The target is a phage integrase family protein from Clostridium: MKIRDWEKGVSSPIPFSKYEKFKETLIEYSDRNKERNLMLFILGRSTGYRLGDLVGLTIGQLKDALHDGYFSIQESKQYEQWKSTLSKNPNKKKPDKRDAPIGKNLEKYLKEYVKGKKRSDYAFPSTKDLDEHISQKAYSAILSEVGKSIGLKNISGHSLRKTYATKIYEESNKDLEQVRVAINHQSIEETKRYLGIKEKMKIDAALIADEDL

The starting binder is an antibody Fv: VH: EVQLQESGPSLVKPSQTLSLTCSVTGDSVAIFNFSWIRKFPGNKLEYMGYISYSGSTYYHPSLKSRISITRDTSKNQYYLQLNSVTTEDTATYYCARFRGTYWGQGTSVTVSS VL: DIVLTQSPATLSVTPGDSVSLSCRASQSIYQLLHWYQQKSHESPRLLIKYAKKLASGIPSRFSGSGSGTDFTLSINSVETEDFGMYFCQQVDDLPFTFGGGTKLEIK

Here is the predicted structure of the unmutated complex.
Amino acid sequence: MKIRDWEKGVSSPIPFSKYEKFKETLIEYSDRNKERNLMLFILGRSTGYRLGDLVGLTIGQLKDALHDGYFSIQESKQYEQWKSTLSKNPNKKKPDKRDAPIGKNLEKYLKEYVKGKKRSDYAFPSTKDLDEHISQKAYSAILSEVGKSIGLKNISGHSLRKTYATKIYEESNKDLEQVRVAINHQSIEETKRYLGIKEKMKIDAALIADEDL
Amino acid sequence: EVQLQESGPSLVKPSQTLSLTCSVTGDSVAIFNFSWIRKFPGNKLEYMGYISYSGSTYYHPSLKSRISITRDTSKNQYYLQLNSVTTEDTATYYCARFRGTYWGQGTSVTVSS
Amino acid sequence: DIVLTQSPATLSVTPGDSVSLSCRASQSIYQLLHWYQQKSHESPRLLIKYAKKLASGIPSRFSGSGSGTDFTLSINSVETEDFGMYFCQQVDDLPFTFGGGTKLEIK
């Protein structure tokens, strides 16, 4: 029985060994949109916000975050989950906004990106209509095509958040609680499922137990 | 609009150091990667190396002992230094955006005593 | 290093002919191949990126195909301004190597 049946049609993280190649290919693929597509890529990968919570940001919101030193965004998925429970649980607390501090490298990208742009502008405008932002579907398709051109399958807009989570997991010496907090999950089990690591953990445990027999 | 412009000497003596400057407009050397590519007599192109947005470098293995690529982000410039040149380093030198999506006009360098 | 082999080395044609230029890689590079035109005393001009994507401002008579190891640049109905050198470049792994070139010349 395949433990990983859910991986079909599920977005994959960008492998660490392919990250720079993916980023540079995205830049070159994007032509006149390279600044927009790069900024959105960096923002999704560095903050872990879902694409749906990023594509509608304004330049004013980017400038405010730069001034404050962090983003503070009401995550739509958490908010809608809360709303759907209100008929059963009318006193349930509305989810807090998630804060994402701005590191030195993200700050550099943001400062360059906001130069000369009006606060009322969308940060990630549609190519055809500057009064609209790029759709999640359109940006996800761009990421998918870039992934295919370098031999990666199952890349989508969600891949940025998975890359963020996977990097934290690996760089924190596999600290699942740190990942859970970073992506605002309610339980370790949810985080394990999201990372797709349950079967790997079972195999690793068996290998450890087998050692020195 | 991205533009790259090479500058430097057209003649260098053997054993000396070739130093070239690339001036960049339209793209920031602090955000994007930039490279040096040269074309030898006989139409052979060689990717020499690049400097990344973070200041990290890559050098072609055959050049690694004598090449240096540096930058000055305040001037939006990056530089090629090639030590101990020989007549085999005679080429047209181009600055380019990373893989070659934008190219400078090129500068012809002759290594001759 | 990934080696790119271009063929033929020279291709002599009459304006109006349709032609195909070949580039073969020593290992799979997926679709990570660029095509350039270079005329005398000019910088290389990007024609096709990622094997198939026409670069901005390039006439539609140019097209690219292939993936993996075998790549083709096609020119439908060659025009007099198309004569010159054509290079392929792999952009998969460093160093980003170039092919030896194909010279397109008037018959």
């Amino acid at each position: 029985m395949k433990i990983r049946d859910w991986e079909k049609g599920v977005s994959s993280p960008i492998p660490f060994s392919k990250y720079e190649k993916f980023k540079e290919t995205l830049i070159e693929y994007s032509d006149r949109n390279k600044e927009r597509n790069l900024m959105l890529f960096i923002l999704g990968r560095s903050t872990g916000y879902r694409l749906g919570d990023l594509v509608g940001l304004t330049i004013g919101q980017l400038k405010d975050a730069l001034h404050d030193g962090y983003f503070s965004i009401q995550e739509s998925k958490q908010y809608e989950q809360w709303k759907s429970t209100l008929s059963k649980n009318p006193n349930k607390k509305k989810p807090d906004k998630r804060d994402a501090p701005i590191g030195k490298n993200l700050e550099k990208y943001l400062k360059e990106y906001v130069k000369g742009k009006k606060r009322s502008d969308y940060a990630f405008p549609s190519t055809k209509d500057l009064d609209e932002h790029i759709s999640q579907k359109a940006y996800s398709a761009i990421l998918s095509e870039v992934g295919k051109s370098i031999g990666l399958k199952n890349i989508s807009g969600h891949s940025l958040r998975k890359t963020y989570a996977t990097k934290i997991y690996e760089e924190s010496n596999k600290d699942l609680e740190q990942v859970r907090v970073a992506i605002n999950h309610q339980s370790i089990e949810e985080t394990k499922r999201y990372l797709g690591i349950k079967e790997k953990m079972k195999i690793d445990a068996a290998l450890i137990a087998d050692e020195d027999l | 609009e991205v533009q790259l412009q090479e500058s430097g000497p057209s003649l260098v003596k053997p054993s000396q150091t070739l130093s070239l400057t690339c001036s960049v407009t339209g793209d920031s050397v602090a955000i994007f990667n930039f490279s040096w590519i040269r074309k030898f007599p006989g139409n052979k192109l060689e990717y020499m190396g690049y400097i990344s947005y973070s200041g990290s470098t890559y050098y072609h293995p055959s050049l690694k002992s004598r090449i240096s690529i540096t930058r000055d982000t305040s001037k939006n410039q990056y530089y090629l230094q090639l030590n101990s040149v020989t007549t085999e380093d005679t080429a047209t030198y181009y600055c380019a955006r990373f893989r070659g999506t934008y190219w400078g006009q090129g500068t012809s360098v002759t290594v001759s005593s | 290093d990934i080696v790119l082999t271009q063929s033929p080395a020279t291709l002599s044609v009459t304006p109006g002919d349709s032609v195909s230029l070949s580039c073969r890689a020593s290992q799979s590079i997926y679709q990570l191949l660029h095509w350039y035109q270079q005329k005398s005393h000019e910088s290389p001009r990007l024609l096709i990126k990622y094997a198939k994507k026409l670069a901005s401002g390039i006439p539609s008579r140019f097209s690219g195909s292939g993936s993996g190891t075998d790549f083709t640049l096609s020119i439908n109905s060659v025009e007099t301004e198309d004569f010159g050198m054509y290079f392929c470049q792999q952009v998969d792994d460093l160093p980003f190597t170039f092919g030896g070139g194909t010279k397109l010349e008037i018959k």

The site is mostly helical. At its center, the target's acidic E24 and E28 meet heavy CDR-H3. To one side, target I27, K34, L38, K108 and Y109 face CDR-H1, while to the other, K21, Y29, S149 and I150 face the light chain.

Antibody residues are always marked heavy or light, and are numbered sequentially along each chain. Unmarked residues belong to the target. All structures and binding changes here are computed predictions, not measurements. Each round modifies the reference, the best design up to that point.

## Round 1

Variant heavy A30S is predicted to be affinity-enhancing. This CDR-H1 position hydrogen-bonds to K108 through its backbone, which alanine and serine do equally. The hydroxyl finds no new partner, and light D93 loses its salt bridge to K21, so the contacts do not explain the gain. The variant becomes the reference.

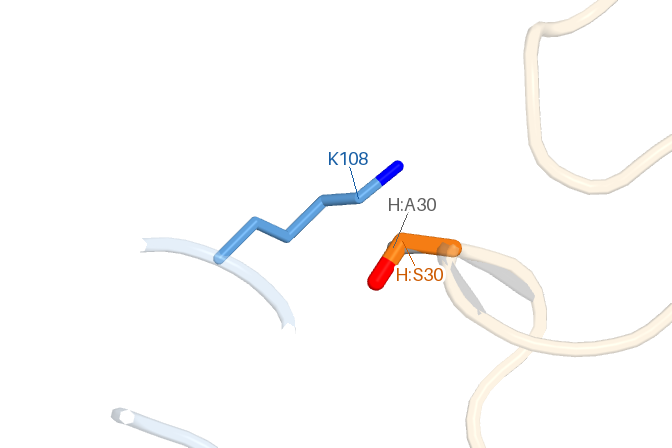
Heavy A30S beside target K108, with the old side chain gray, the new one orange and target residues blue. The close-ups each come from a single predicted structure, whose polar contacts are dashed; only those that persist from model to model count as bonds in the text.

## Round 2

In the heavy F98K variant, the modelled bond with the target is about as strong as in the reference. Lysine lies against E24 as phenylalanine did and adds a salt bridge, a natural fit for CDR-H3's acidic surroundings. However, heavy R99 loses its hydrogen bond to T25 and heavy I31 leaves K108. Gains and losses may cancel, and the reference stays.

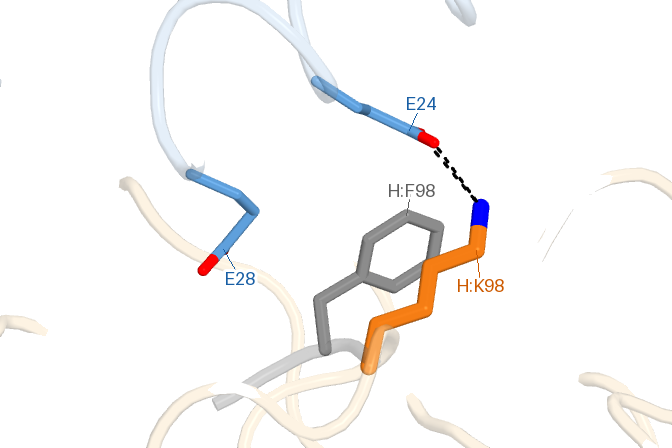
Heavy F98K with target E24 and E28.

## Round 3

What heavy I31F + F32L + F98Y + light Y30E does to predicted binding is weaken it. In CDR-H1, heavy F31 gives up contact with K108, and the smaller heavy L32 no longer reaches L38. Heavy Y98 and light E30 keep their positions' contacts with E24 and G151. Poorer CDR-H1 packing is a plausible cause, though no swap is isolated. None is kept.

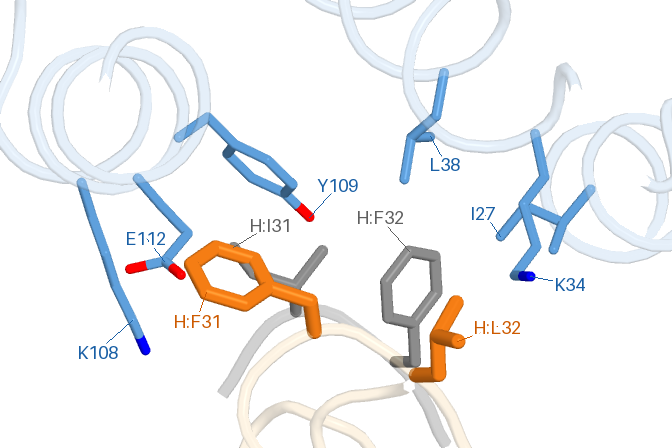
Heavy I31F + F32L with target I27, K34, L38, K108, Y109 and E112.

## Round 4

In silico, heavy S30A + F32L + N33T + R99K should lower affinity sharply. The model cannot place this variant reliably, so its contacts are unknown. The swaps look conservative, but together they alter the ring that covered I27, K34 and L38 and the arginine that engaged T25 and E28. The reference is unchanged.

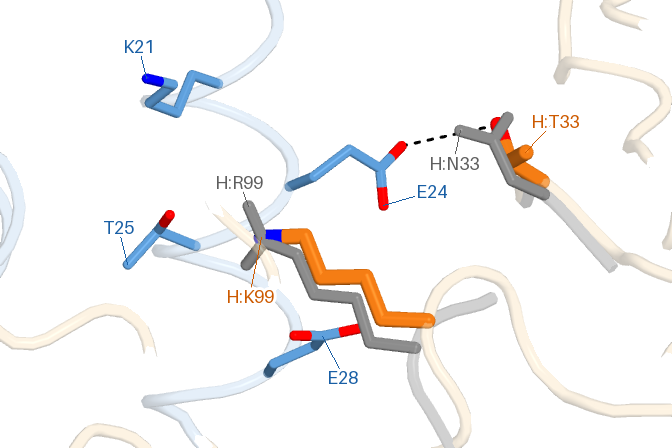
Heavy R99K + N33T with target K21, E24, T25 and E28.

## Round 5

Variant heavy G26I + Y53F + F98M is predicted to be affinity-lowering. In CDR-H2, heavy Y53 hydrogen-bonded to E20 and K23. Without the hydroxyl, the ring leaves both and rests against Y109, and heavy S30 loses its bond to K108. Heavy M98 still meets E24, while heavy I26 finds no lasting partner. The missing hydroxyl is a likely contributor, and the set is dropped.

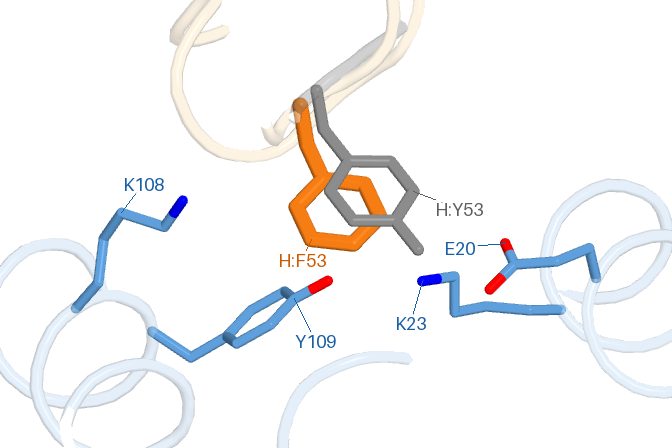
Heavy Y53F with target E20, K23, K108 and Y109.

## Round 6

In the heavy R99E + light Q31L variant, the computed bond is stronger than in the reference. Heavy E99 trades the arginine's links to T25 and E28 for a salt bridge to K21, although it sits near the like-charged E28. Heavy R97 now pairs with E28, perhaps compensating. In CDR-L1, where glutamine only grazed S149, leucine settles against K148 and S149 with a backbone hydrogen bond to the latter. Either swap could be responsible, and both carry forward.

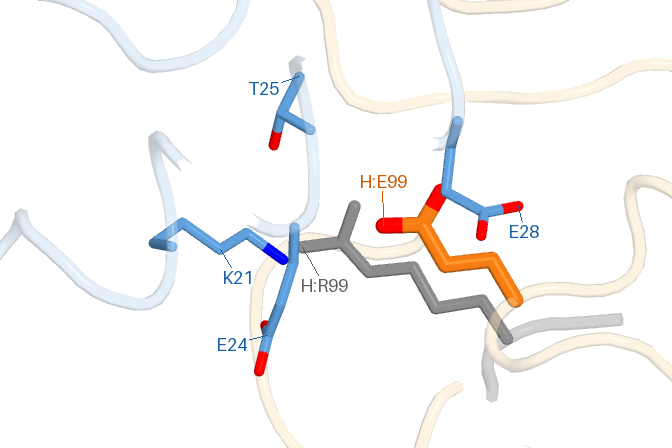
Heavy R99E with target K21, E24, T25 and E28.

## Round 7

What heavy F32Y + F98Y + E99R + light Y50F does to predicted binding is strengthen it. Arginine returns to heavy 99 and recovers the T25 hydrogen bond and E28 salt bridge, suggesting that the glutamate was not essential. Heavy Y32 covers I27, K34 and L38, and heavy Y98 stays on E24. In CDR-L2, light F50 keeps T25, E28 and Y29 but leaves S149, while light H34 gains a hydrogen bond to E28. The set enters the reference, with the credit undivided.

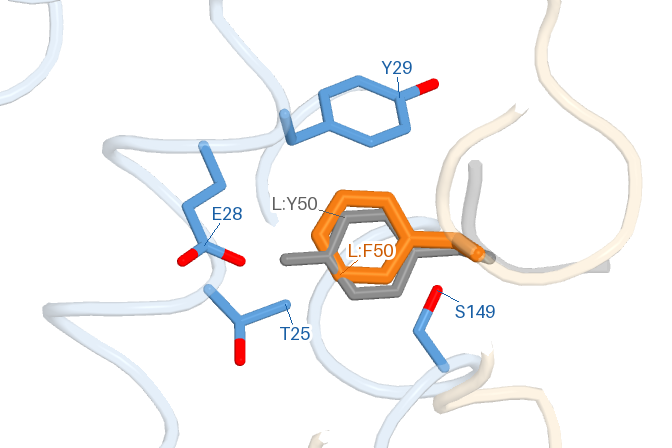
Light Y50F with target T25, E28, Y29 and S149.

## Round 8

In silico, light L32F should lower affinity. The ring retains leucine's contacts with S149 and I150 and also reaches K21. Elsewhere, though, heavy Y53 loses K23 and heavy R99 loses its bond to T25. The extra bulk in CDR-L1 may shift how the whole antibody sits, so a local gain can carry a distant cost. Leucine stays.

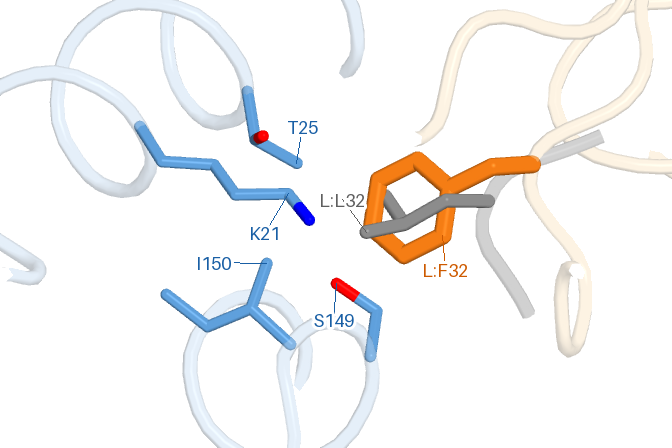
Light L32F with target K21, T25, S149 and I150.

## Round 9

Variant heavy Y32H + R97K + light S56T is predicted to be strongly affinity-lowering. The smaller, more polar histidine holds I27 but loses K34 and L38. Heavy R97 only brushed I27 and E28, whereas lysine puts its positive charge near K34. Light 56 remains marginal beside D31. Lost packing and repulsion probably combine, and nothing is retained.

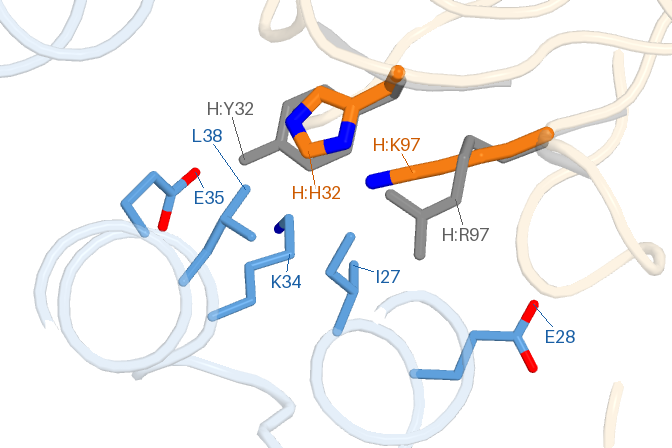
Heavy Y32H + R97K with target I27, E28, K34, E35 and L38.

## Round 10

In the heavy Y53W + Y98R + light L32Y variant, the modelled bond is far weaker than in the reference. Tryptophan keeps a hydrogen bond to E20 but loses K23. Heavy R98 forms a salt bridge with E24, and light Y32 leaves S149 while reaching K21 and hydrogen-bonding to T25. Meanwhile, light H34 and light D92 lose hydrogen bonds to E28 and K21. The new polar contacts apparently cannot offset the disruption, and the reference stands.

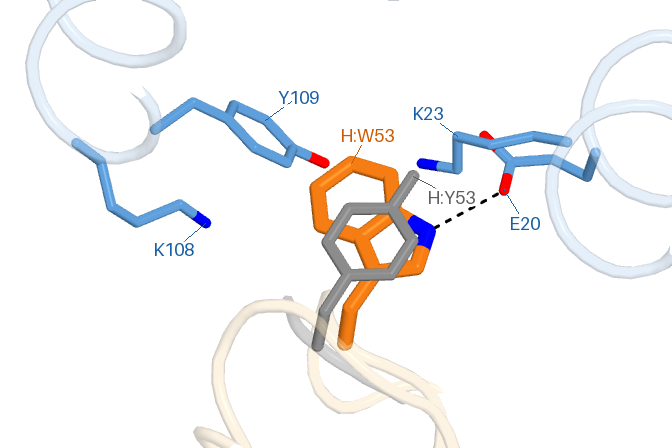
Heavy Y53W with target E20, K23, K108 and Y109.

## Round 11

What heavy Y53F + R97Y + light K49P + K53Y does to predicted binding is weaken it greatly. Heavy F53 again abandons E20 and K23, this time for K108 and Y109. Both light lysines had formed salt bridges with D31, and framework light K49 also bonded to the E28 backbone. All of these links disappear. The new tyrosines offer hydrogen bonds, heavy Y97 to E24 and light Y53 to E145, but these seem a poor exchange. The set is discarded.

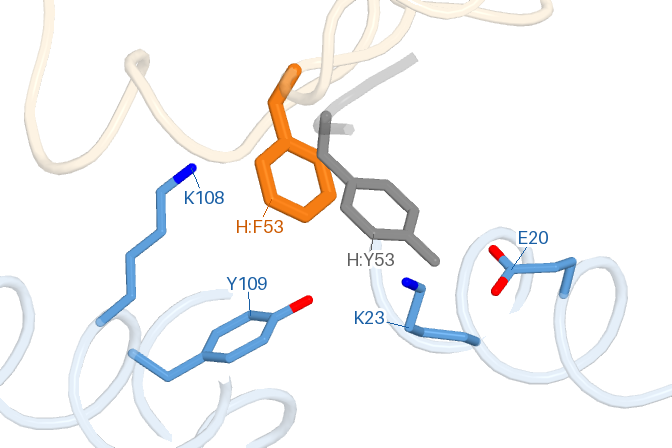
Heavy Y53F with target E20, K23, K108 and Y109.

## Round 12

In silico, light L32D + K53L should lower affinity substantially. Aspartate gives up leucine's packing against S149 and I150 for a salt bridge to K21, while light D93 loses its own bridge to that lysine. Light L53 still touches Y29 but cannot pair with D31. Each swap plausibly mismatches its surroundings, one putting charge by a hydrophobic spot and the other removing it beside an acid. Neither is kept.

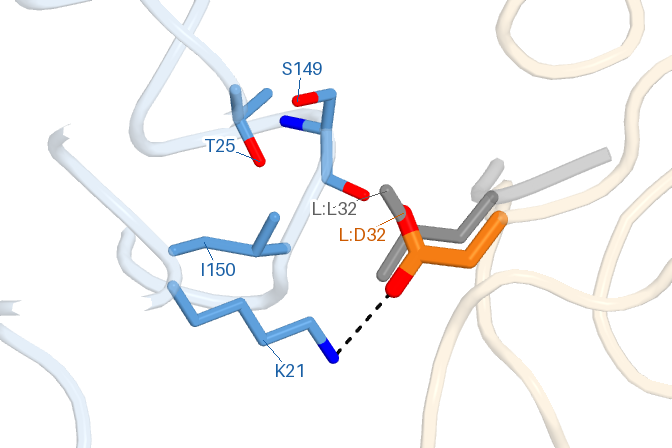
Light L32D with target K21, T25, S149 and I150.

## Round 13

Variant heavy N33S + light I29V + F50L is predicted to be affinity-enhancing. All the new side chains are smaller. Heavy S33 forfeits the hydrogen bond to E24, light L50 keeps T25 and Y29 but leaves E28, and light 29 has no persistent target contact in either form. Heavy I31 gains E112 and light L32 gains K21. The antibody may seat more comfortably, but the contacts give no clear explanation. This becomes the reference.

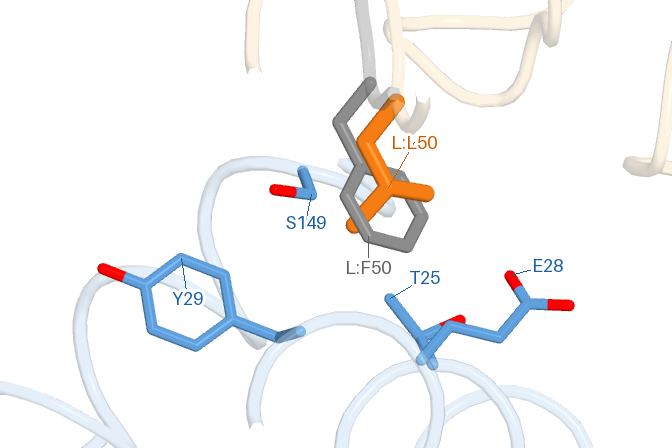
Light F50L with target T25, E28, Y29 and S149.

## Round 14

In the heavy D27H + S33L + light L32V + K49G variant, the computed bond is much weaker than in the reference. Heavy H27 touches K34 without the aspartate's salt bridge, and heavy L33 only skims E20 and E24. The shorter light V32 holds I150 but not K21, and light G49 loses the links to E28 and D31. Removing charge pairs on both chains is a likely cause. The reference stays.

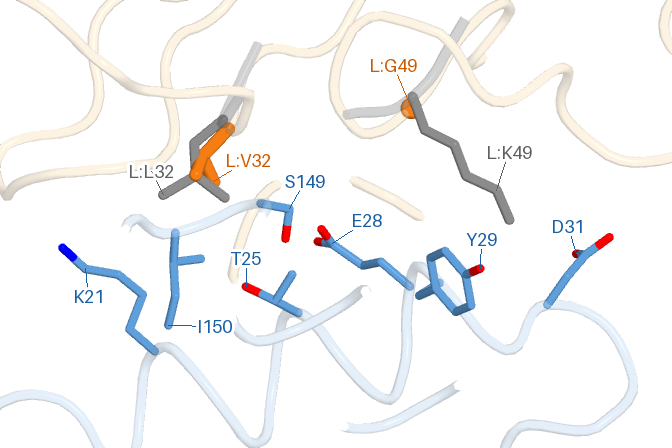
Light L32V + K49G with target K21, T25, E28, Y29, D31, S149 and I150.

## Round 15

What light L31T does to predicted binding is leave it about as is. The backbone hydrogen bond with S149 survives, and threonine replaces leucine's packing with a further bond to the S149 backbone. Heavy Y53 loses K23. The position seems to accept either a nonpolar or a small polar side chain, and leucine is retained.

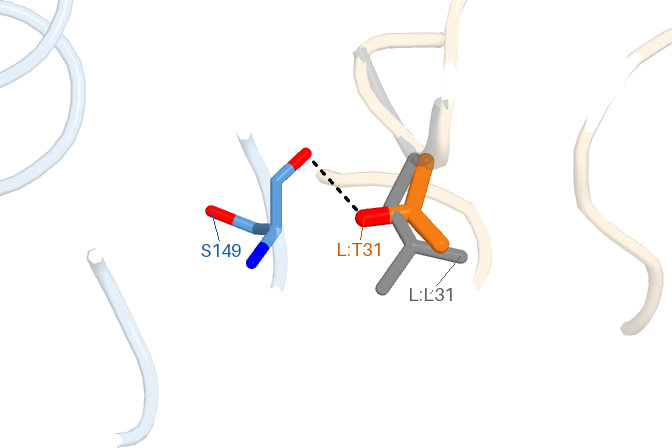
Light L31T with target S149.

## Round 16

In silico, light D92W should leave affinity essentially unaltered. In CDR-L3, tryptophan exchanges the salt bridge to K21 for packing against K18, K21 and I150, while the backbone hydrogen bond to K21 persists. The added surface appears to balance the lost charge pair, and aspartate stays.

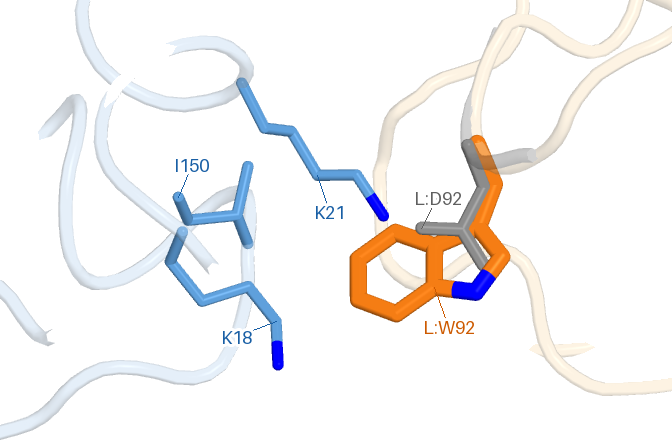
Light D92W with target K18, K21 and I150.

## What the target wants

The best design is the round 13 variant, predicted to bind far better than the start. It carries heavy A30S + F32Y + N33S + F98Y + light I29V + Q31L + Y50L, and its interface is modelled with confidence.

Its sequence is: VH: EVQLQESGPSLVKPSQTLSLTCSVTGDSVSIYSFSWIRKFPGNKLEYMGYISYSGSTYYHPSLKSRISITRDTSKNQYYLQLNSVTTEDTATYYCARYRGTYWGQGTSVTVSS VL: DIVLTQSPATLSVTPGDSVSLSCRASQSVYLLLHWYQQKSHESPRLLIKLAKKLASGIPSRFSGSGSGTDFTLSINSVETEDFGMYFCQQVDDLPFTFGGGTKLEIK

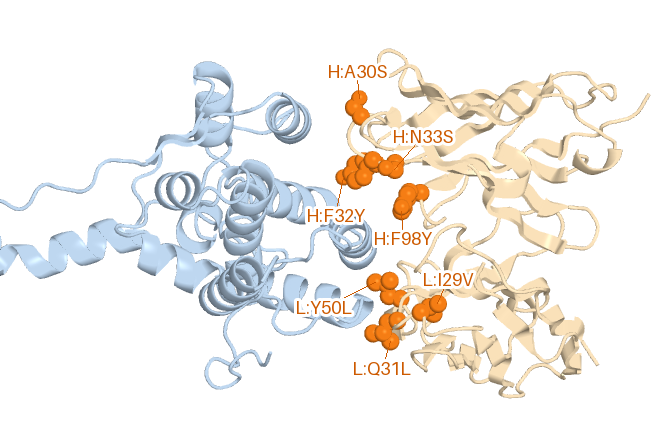
The whole final complex, with the target pale blue, the binder pale orange and side chains that differ from the start as orange spheres.

The predictions favor positive charge facing the target's acidic center: heavy R97 at E24, heavy R99 at E28 and light K49 at D31. Glutamate at heavy 99 is also tolerated, pairing with K21 instead. On the flank, heavy D27 complements K34.

Around these charges, the favored side chains are isoleucine at heavy 31 against K108, Y109 and E112, tyrosine or phenylalanine at heavy 32 over I27, K34 and L38, and tyrosine at heavy 53 to bond with E20 and K23. Leucine suits light 32 beside I150 and light 50 beside T25 and Y29. Much of this evidence comes from combined swaps, so individual preferences remain inferences.

Single swaps suggest latitude at heavy 98, light 31 and light 92, and the latter two keep their backbone hydrogen bonds when the side chain changes. The predictions argue against a ring at light 32, a smaller side chain at heavy 32, replacing heavy Y53, or stripping the lysines near D31. They also caution against adding a salt bridge or hydrogen bond at the expense of contacts already in place.